# Reshaping a minibinder against an HPt domain

The starting design was an 80-residue minibinder that laid two helices and their connecting loop against an HPt domain-containing protein from Imperialibacter.

Target sequence: MNFENLDSLYRSSPGAYKQLLEFMYQEFEKAQSKITSSIEKGDSTAFSHLKHKIFSTLNTLEYVELMDALTQVTSFYEGDKSVSAKELTFRVSDLFQHLFHRLDDKIAELDELKVM

Starting binder: SLAQLIRRLRVNHRILAGFIEDDDGDDDGEERRESALRTFLRISLEVFQEAEEEDREEIREVIEELLGEFLEVIREAEAQ

Structure prediction before any mutation:
Amino acid sequence: MNFENLDSLYRSSPGAYKQLLEFMYQEFEKAQSKITSSIEKGDSTAFSHLKHKIFSTLNTLEYVELMDALTQVTSFYEGDKSVSAKELTFRVSDLFQHLFHRLDDKIAELDELKVM
Amino acid sequence: SLAQLIRRLRVNHRILAGFIEDDDGDDDGEERRESALRTFLRISLEVFQEAEEEDREEIREVIEELLGEFLEVIREAEAQ
Repeated sequence: MNFENLDSLYRSSPGAYKQLLEFMYQEFEKAQSKITSSIEKGDSTAFSHLKHKIFSTLNTLEYVELMDALTQVTSFYEGDKSVSAKELTFRVSDLFQHLFHRLDDKIAELDELKVM
Repeated sequence: SLAQLIRRLRVNHRILAGFIEDDDGDDDGEERRESALRTFLRISLEVFQEAEEEDREEIREVIEELLGEFLEVIREAEAQ
């Protein structure tokens, strides 16, 4: 994943950029909790709704690995049991943790620009 | 550039609207919609203030269009 698309759009407005990233962080945190719950419960309708909610934003971040993992969960509900629900849940959770680290680092970078 | 400012508005709208679309019954839905609207309005105002005088009418028209779409998403989410 990378921030090149958002950096290009917000180059002149680091304050607005930070505000958007903080909103995204909070919403991704809630989404991750609900997504992992939906996988564990086998609730494919809830999962599909949550995936739809975030997928365009993941594409803007070019987070291919998480997009692919979420697509594998869809395949799981369609009958591809080659990977267990437990393994899919762990992979999705790990990829969200990486997302949170990258968002935190980016927000910290934007705070440093305000000092300069 | 005018094109870059318009793209910022449209990408911002797509991200914020995406997170508030189709409220699935969590307790935070109203606060999420209020926070998203506040963020949308702040970014939109900054774009308008950043725009050159000759571009401001077109920027205003885009903001009004996107605000209308944003309020419709809120209305539909609250009707669920």

Along the binder's first helix, Arg7, Arg8 and Val11 gathered around target Leu9, while Ile15, Leu16 and Phe19 covered a patch including target Leu20, Phe23, Met24 and Phe28. The acidic loop faced target Lys34 and Lys53, and the second helix ran back past target Glu27, Phe23 and Gln19 to Ser12.

All structures and binding outcomes here were computed, not measured. Each design was made from the best sequence so far, called the parent sequence, and compared with it.

## The first helix and its neighbours

The first design combined R14Q and G18S. Binder Arg14 had hydrogen-bonded to target Ser56 and Thr60, and binder Gly18 had grazed target Lys53. The variant was predicted to associate more readily than the starting design and became the parent sequence. Both new residues only brushed the target, Gln14 at target Ser56 and Ser18 at target Lys53, Ser56 and Thr57. These contacts do not explain the gain, though replacing a flexible glycine may have steadied the helix.

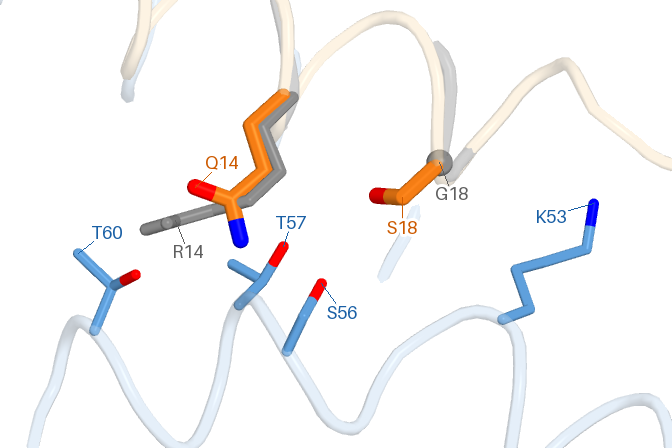
R14Q and G18S, with old side chains in gray, new ones in orange, and target Lys53, Ser56, Thr57 and Thr60 in blue. Throughout, dashed lines are the polar contacts of just the one model drawn; the description keeps to bonds found in a majority of the models.

Next came F19K with the second-helix swap T39R. Binder Phe19 had nestled among target Phe23, Glu27, Phe28, Lys53, Ile54 and Thr57, and binder Thr39 had hydrogen-bonded to target Gln19. The pair was expected to leave the binder far less able to bind. The complex could not be modelled reliably, so the new contacts are unknown, but burying a charge in a largely nonpolar pocket is a plausible cause.

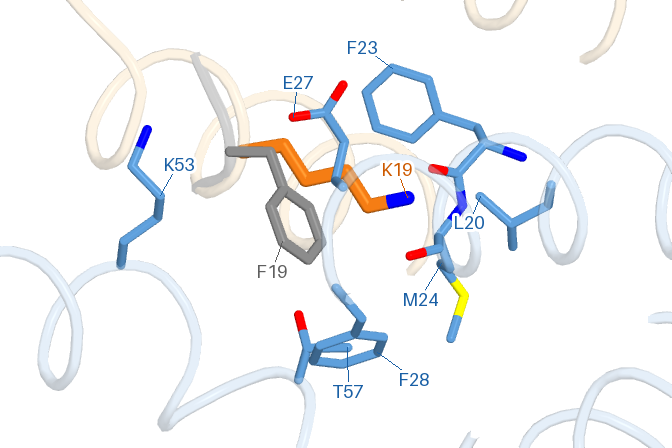
F19K, laid onto the earlier design's pose, with target Leu20, Phe23, Met24, Glu27, Phe28, Lys53 and Thr57.

Q4V replaced a glutamine early in the first helix that had skimmed target Ser8 and Leu9. The prediction classed it as roughly affinity-preserving, and it was not adopted. The valine rested against target Leu9, but a small nonpolar contact at the rim apparently added little.

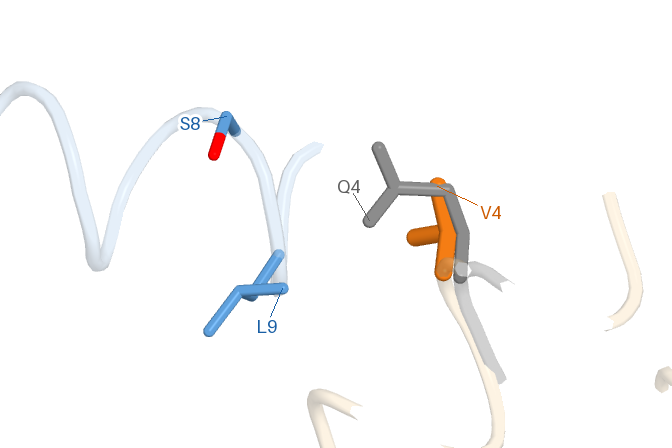
Q4V beside target Ser8 and Leu9.

## Around target Leu9 and Ser12

R7I and E50A altered one residue on each helix. Binder Arg7 had lain against target Leu9, and binder Glu50 had hydrogen-bonded to target Ser12. Set against the parent sequence, the design's computed binding was judged far worse. The isoleucine still met target Leu9, but the alanine made no lasting contact. Either the missing hydrogen bond or the loss of the long, helix-friendly arginine could have been responsible.

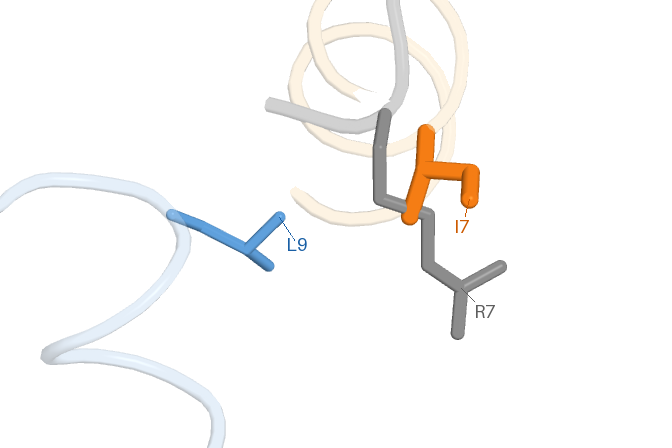
R7I beside target Leu9.

Another design paired R8I with S35V. Binder Arg8 had stretched across target Leu9 and Tyr10, hydrogen-bonding to the target's Leu9 backbone and Ser12, while binder Ser35 had touched target Phe23. This was one to drop, with far weaker predicted binding. Both replacements kept their packing, but the arginine's hydrogen bonds vanished, as did those from the second helix to target Gln19. Nonpolar contact alone probably could not replace the arginine's polar anchoring.

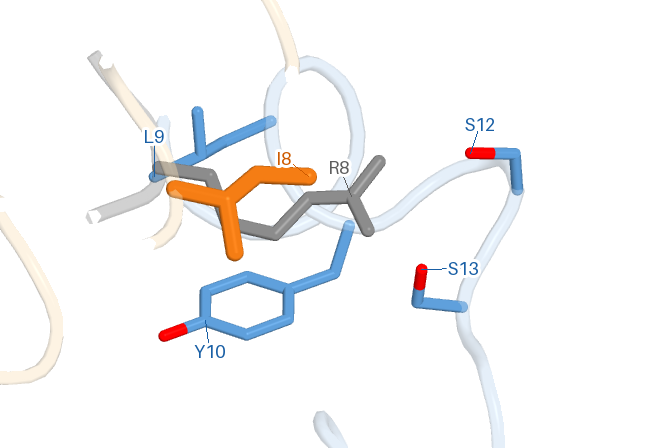
R8I with target Leu9, Tyr10, Ser12 and Ser13.

R7I then returned alongside E46L. Binder Arg7 had leaned on target Leu9, and Glu46, on the second helix, had hydrogen-bonded to target Ser13. Swapping in the pair was predicted to make a much weaker binder. The isoleucine stayed on target Leu9 and the leucine met target Ala16, but binder Leu16 came away from target Leu20. Trading polar rim residues for hydrophobic ones seemed unhelpful here, although R7I was never tested alone.

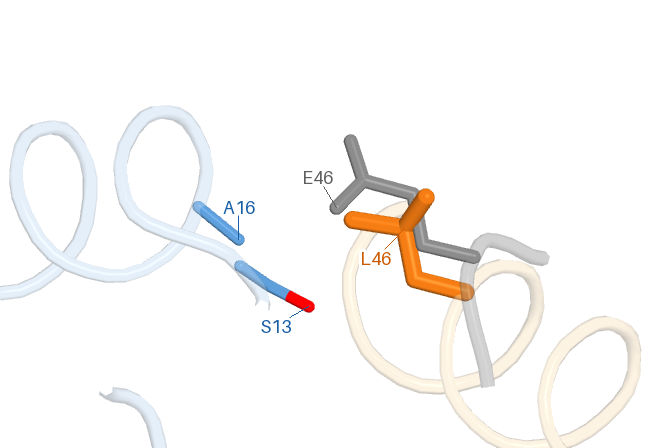
E46L with target Ser13 and Ala16.

## Around target Phe23 and Gln19

D22Y in the loop was combined with R32F and T39K in the second helix. Binder Asp22 had grazed target His49 and Lys53, binder Arg32 had covered target Phe23 and salt-bridged to target Glu27, and binder Thr39 had bonded to target Gln19. The modelled variant associated far less readily than the parent sequence. The tyrosine reached target His52 and Lys53, and the other two replacements lay on target Phe23. However, the salt bridge and hydrogen bond were gone, along with binder Asp24's bridge to target Lys53, losses that likely outweighed the added packing.

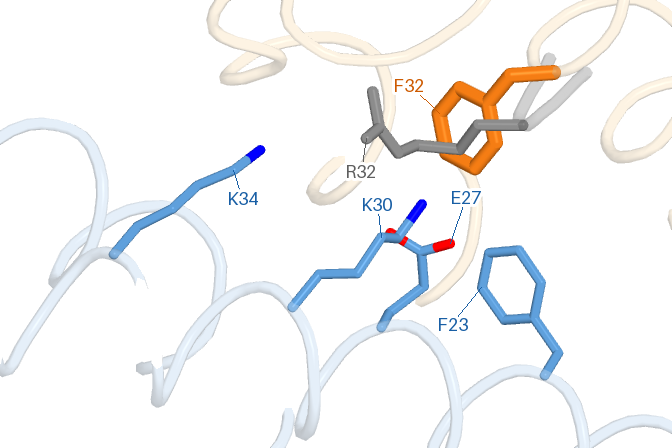
R32F with target Phe23, Glu27, Lys30 and Lys34.

A36W enlarged a second-helix alanine that had sat directly against target Phe23. This single swap was expected to leave the binder much less able to bind. The tryptophan found no partner beyond that same ring, and binder Asp24 lost its salt bridge to target Lys53. A small side chain here probably lets the helix approach closely.

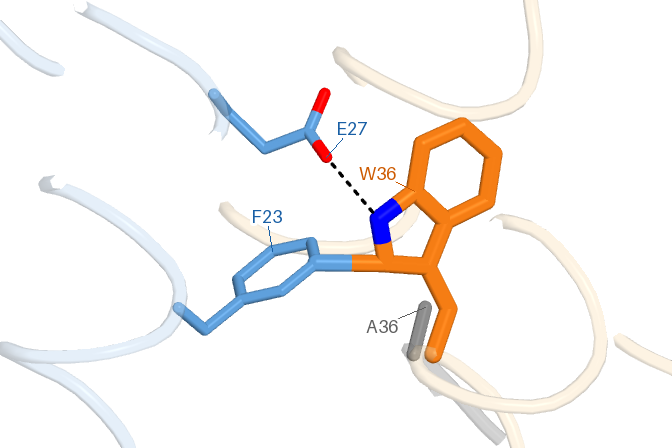
A36W with target Phe23 and Glu27.

T39Q and R42Q changed two second-helix residues that had both hydrogen-bonded to target Gln19. The design was computed to be about affinity-neutral, so the parent sequence stood. Binder Gln39 leaned on target Gln19 and binder Gln42 scarcely reached it, while binder Asn12 gained a hydrogen bond to target Tyr10. The original bonds therefore appeared dispensable, or at least replaceable.

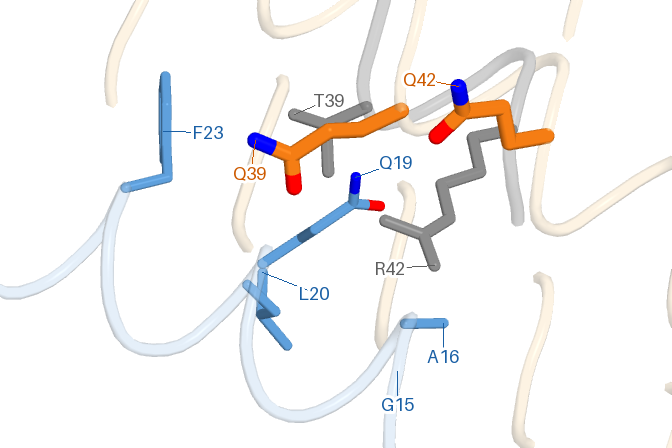
T39Q and R42Q with target Gly15, Ala16, Gln19, Leu20 and Phe23.

S18L, R32K and R42S came together. Binder Ser18 had skimmed target Lys53, Ser56 and Thr57, while the two arginines had engaged target Glu27 and Gln19, respectively. Compared with the parent sequence, predicted binding was far worse. The leucine made only glancing contact, the lysine kept the salt bridge to target Glu27, and the new serine had no stable partner. With that bridge intact and glutamine already tolerated at binder position 42, the contacts offer no clear culprit.

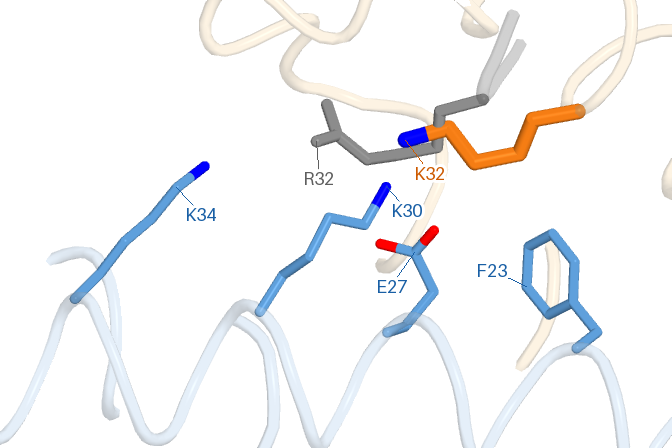
R32K with target Phe23, Glu27, Lys30 and Lys34.

R38S shortened a second-helix arginine that had only just reached target Gln19. The prediction showed no real gain or loss, and the swap was left behind. The serine was similarly remote from target Gln19, suggesting that this position contributed little.

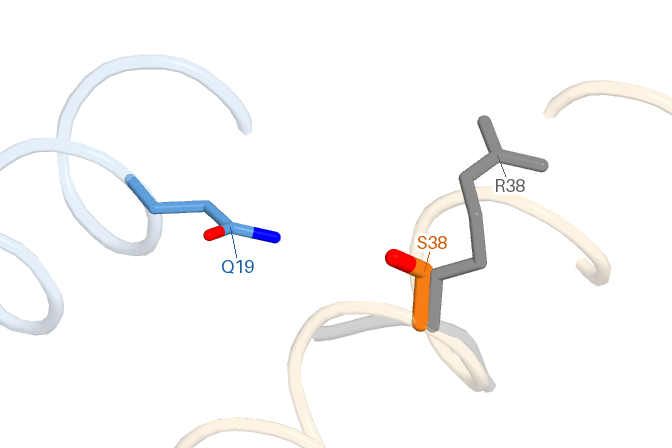
R38S beside target Gln19.

## The central patch and its flanks

Q14L and L16R both fell in the first helix. Binder Gln14 had brushed target Ser56, and binder Leu16 had rested on target Leu20 and Phe23. Making both swaps left a far weaker binder in the prediction. The new leucine settled against target Ser56 and the arginine kept the old leucine's partners, but binder Ser35 lost touch with target Phe23. Placing a charge on that hydrophobic surface was the likelier problem.

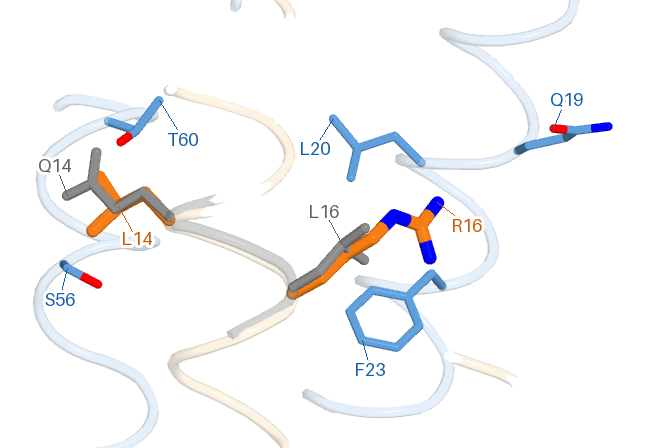
L16R and Q14L with target Gln19, Leu20, Phe23, Ser56 and Thr60.

F19W put a larger ring where binder Phe19 had fitted among target Phe23, Phe28, Ile54 and their neighbours. The variant was predicted to associate less readily than the parent sequence. Tryptophan retained those partners, reached target Ala31 and hydrogen-bonded to target Thr57, yet binder Ile15 parted from target Met24. The extra bulk may have won local contacts at the expense of the adjacent fit.

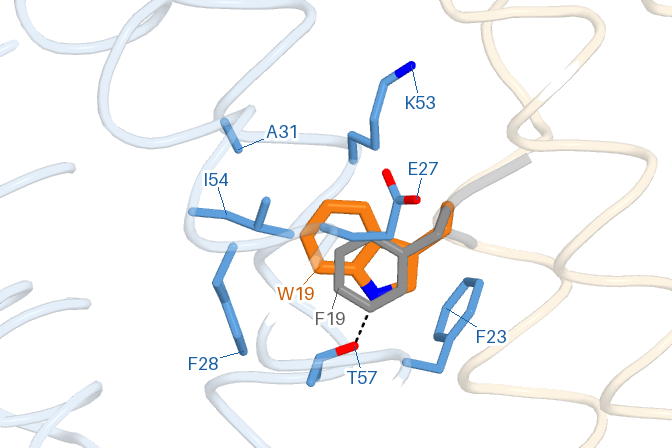
F19W among target Phe23, Glu27, Phe28, Ala31, Lys53, Ile54 and Thr57.

The next design carried R8V, S35Y and A36D. Binder Arg8 had bonded to target Leu9 and Ser12, while binder Ser35 and Ala36 had bordered target Phe23. These swaps were expected to leave the binder far less capable of binding. The valine kept the arginine's packing without its hydrogen bonds, the tyrosine added a bond to target Gln26, and the aspartate lay against target Phe23. Both the lost anchoring and a carboxylate pressed onto an aromatic ring could have hurt.

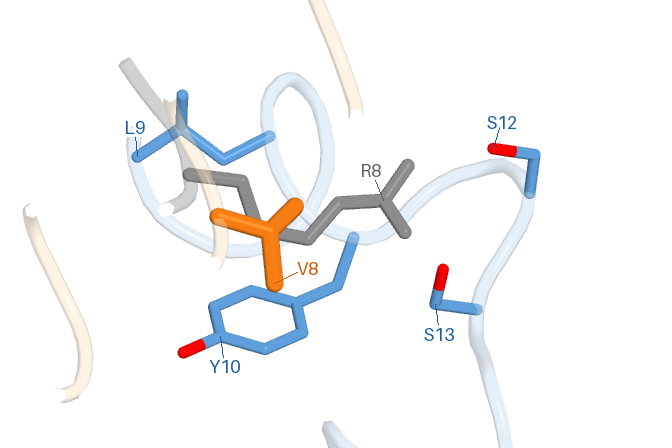
R8V with target Leu9, Tyr10, Ser12 and Ser13.

## The second helix near target Ala16

I43V trimmed an isoleucine that had pressed against target Tyr10. The prediction marked it as affinity-enhancing, and it joined R14Q and G18S in the parent sequence. The valine only grazed target Tyr10 and Ala16, while binder Asn12 gained a hydrogen bond to that tyrosine. Removing one carbon may have given the target's ring room to settle.

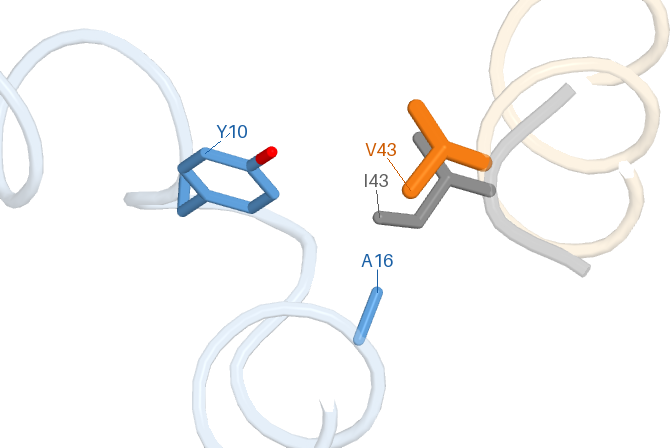
I43V with target Tyr10 and Ala16.

A36T and R42M followed. Binder Ala36 had abutted target Phe23, and binder Arg42 had lain over target Gly15 and Ala16 while bonding to target Gln19. Against the updated parent sequence, computed binding was judged much worse. The threonine still touched target Phe23, but binder Arg32 no longer did, and the methionine met target Ala16 and Gln19 without a hydrogen bond. Crowding at binder position 36 would agree with A36W, though the methionine may have contributed.

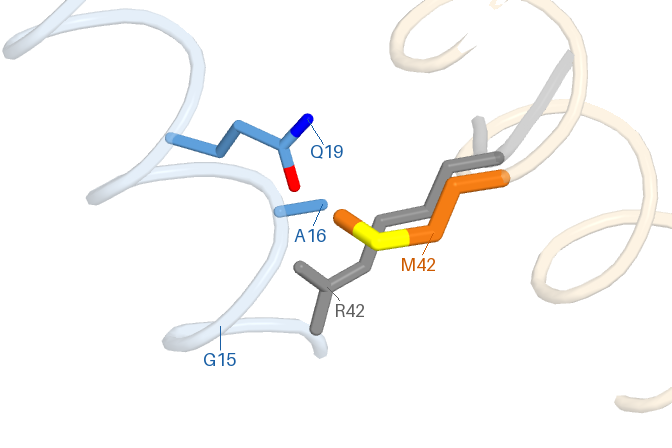
R42M with target Gly15, Ala16 and Gln19.

## The first helix from target Lys53 to Tyr10

S18D replaced a serine that, in this parent sequence, had hydrogen-bonded to the backbone of target Lys53. Predicted binding was about even, and the serine stayed. The aspartate merely brushed target Lys53 and Ser56 and formed no salt bridge, which may be why the added charge brought no benefit.

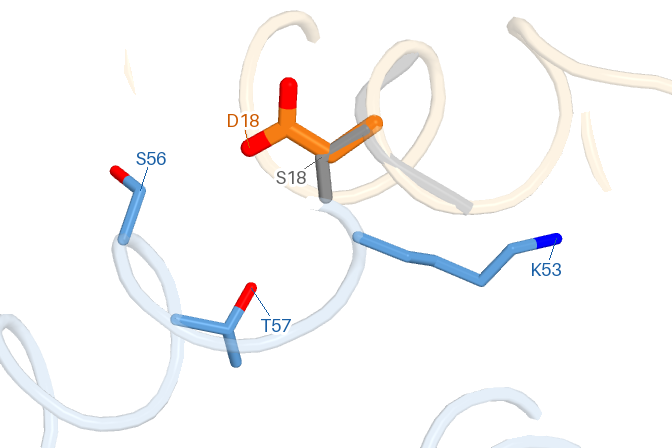
S18D with target Lys53, Ser56 and Thr57.

N12D, Q14M and F19N were made together. Binder Asn12 had bonded to target Tyr10, binder Gln14 had skimmed target Ser56 and Thr60, and binder Phe19 had filled its pocket. Swapping in all three was predicted to give a much weaker binder. The aspartate kept the bond and the methionine lay on target Ser56, but the new asparagine held only target Phe23 and Glu27. Leaving the pocket by target Phe28 and Ile54 unfilled was probably the main cost.

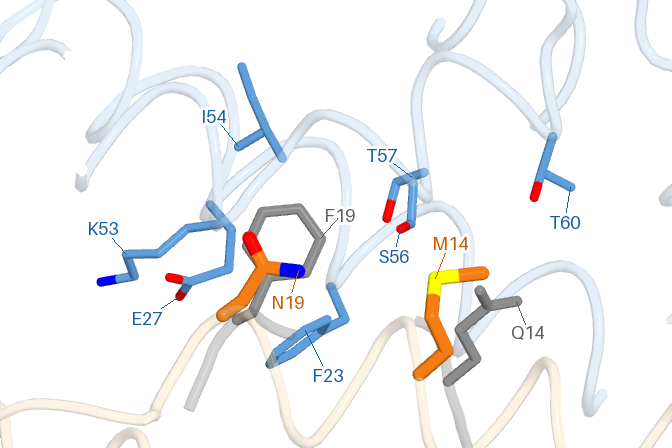
F19N and Q14M with target Phe23, Glu27, Lys53, Ile54, Ser56, Thr57 and Thr60.

N12A and H13L were combined with the second-helix swap E34S. Binder Asn12 had hydrogen-bonded to target Tyr10, whereas binder His13 and Glu34 had made no consistent target contact. The modelled variant associated more readily and became the parent sequence. Binder Ala12 bonded to target Tyr10 through backbone, and the other two replacements stayed off the interface. Binder Arg8 gained a backbone hydrogen bond with target Tyr10, and binder Glu46 exchanged target Ser13 for the backbone of target Ala16. Alanine and leucine favor helices and may have improved the seating, but no single swap can be credited.

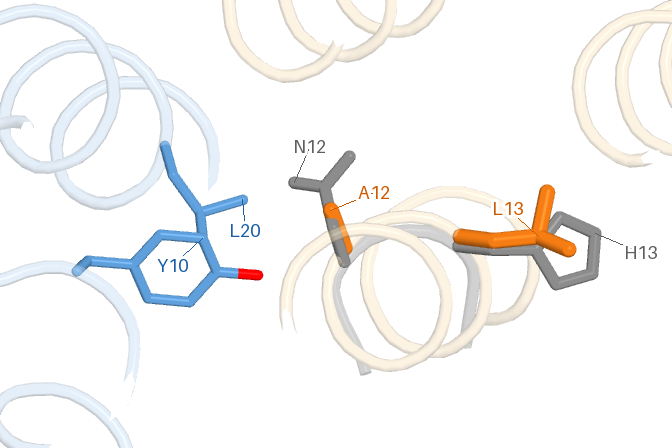
N12A and H13L with target Tyr10 and Leu20.

## The interface as a whole

The best design carried N12A, H13L, R14Q, G18S, E34S and I43V. It was predicted to bind far better than the starting design, with a confidently modelled interface.

Final binder: SLAQLIRRLRVALQILASFIEDDDGDDDGEERRSSALRTFLRVSLEVFQEAEEEDREEIREVIEELLGEFLEVIREAEAQ

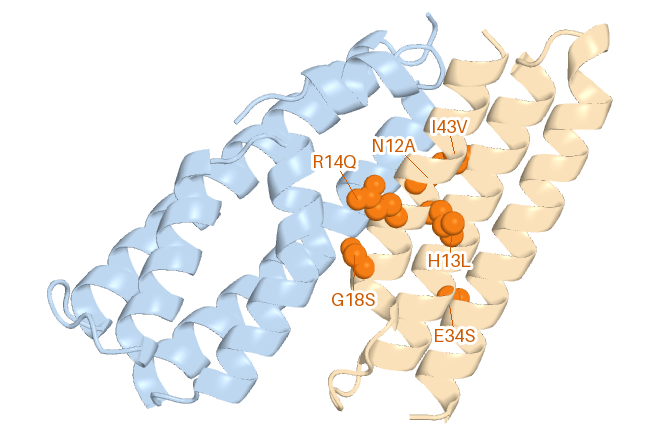
The final complex, with the target in pale blue, the binder in pale orange and side chains that differ from the start as orange spheres.

The predictions favor a snug hydrophobic centre, with binder Ile15 and Leu16 over target Leu20, Phe23 and Met24, and phenylalanine at binder position 19 reaching target Phe28 and Ile54. They favor small side chains where the second helix meets the target's rings: alanine at 36 against target Phe23, and valine over isoleucine at 43 beside target Tyr10.

Around that centre, they favor arginine at binder position 8 for hydrogen bonds near target Leu9 and Ser12, arginine at 32 for target Phe23 and Glu27, and retaining binder Arg7, Glu46 and Glu50, although this evidence came from combined swaps. Binder Asp24, Asp26 and Asp28 paired with the target's lysines but were never varied. Binder positions 4, 18, 38, 39 and 42 tolerated some change.

The predictions argue against charge at binder positions 16, 19 and 36, extra bulk at 19 or 36, and replacing the polar anchors with hydrophobic residues. They favor modest adjustments beside an intact core over larger side chains that merely touch more of the target.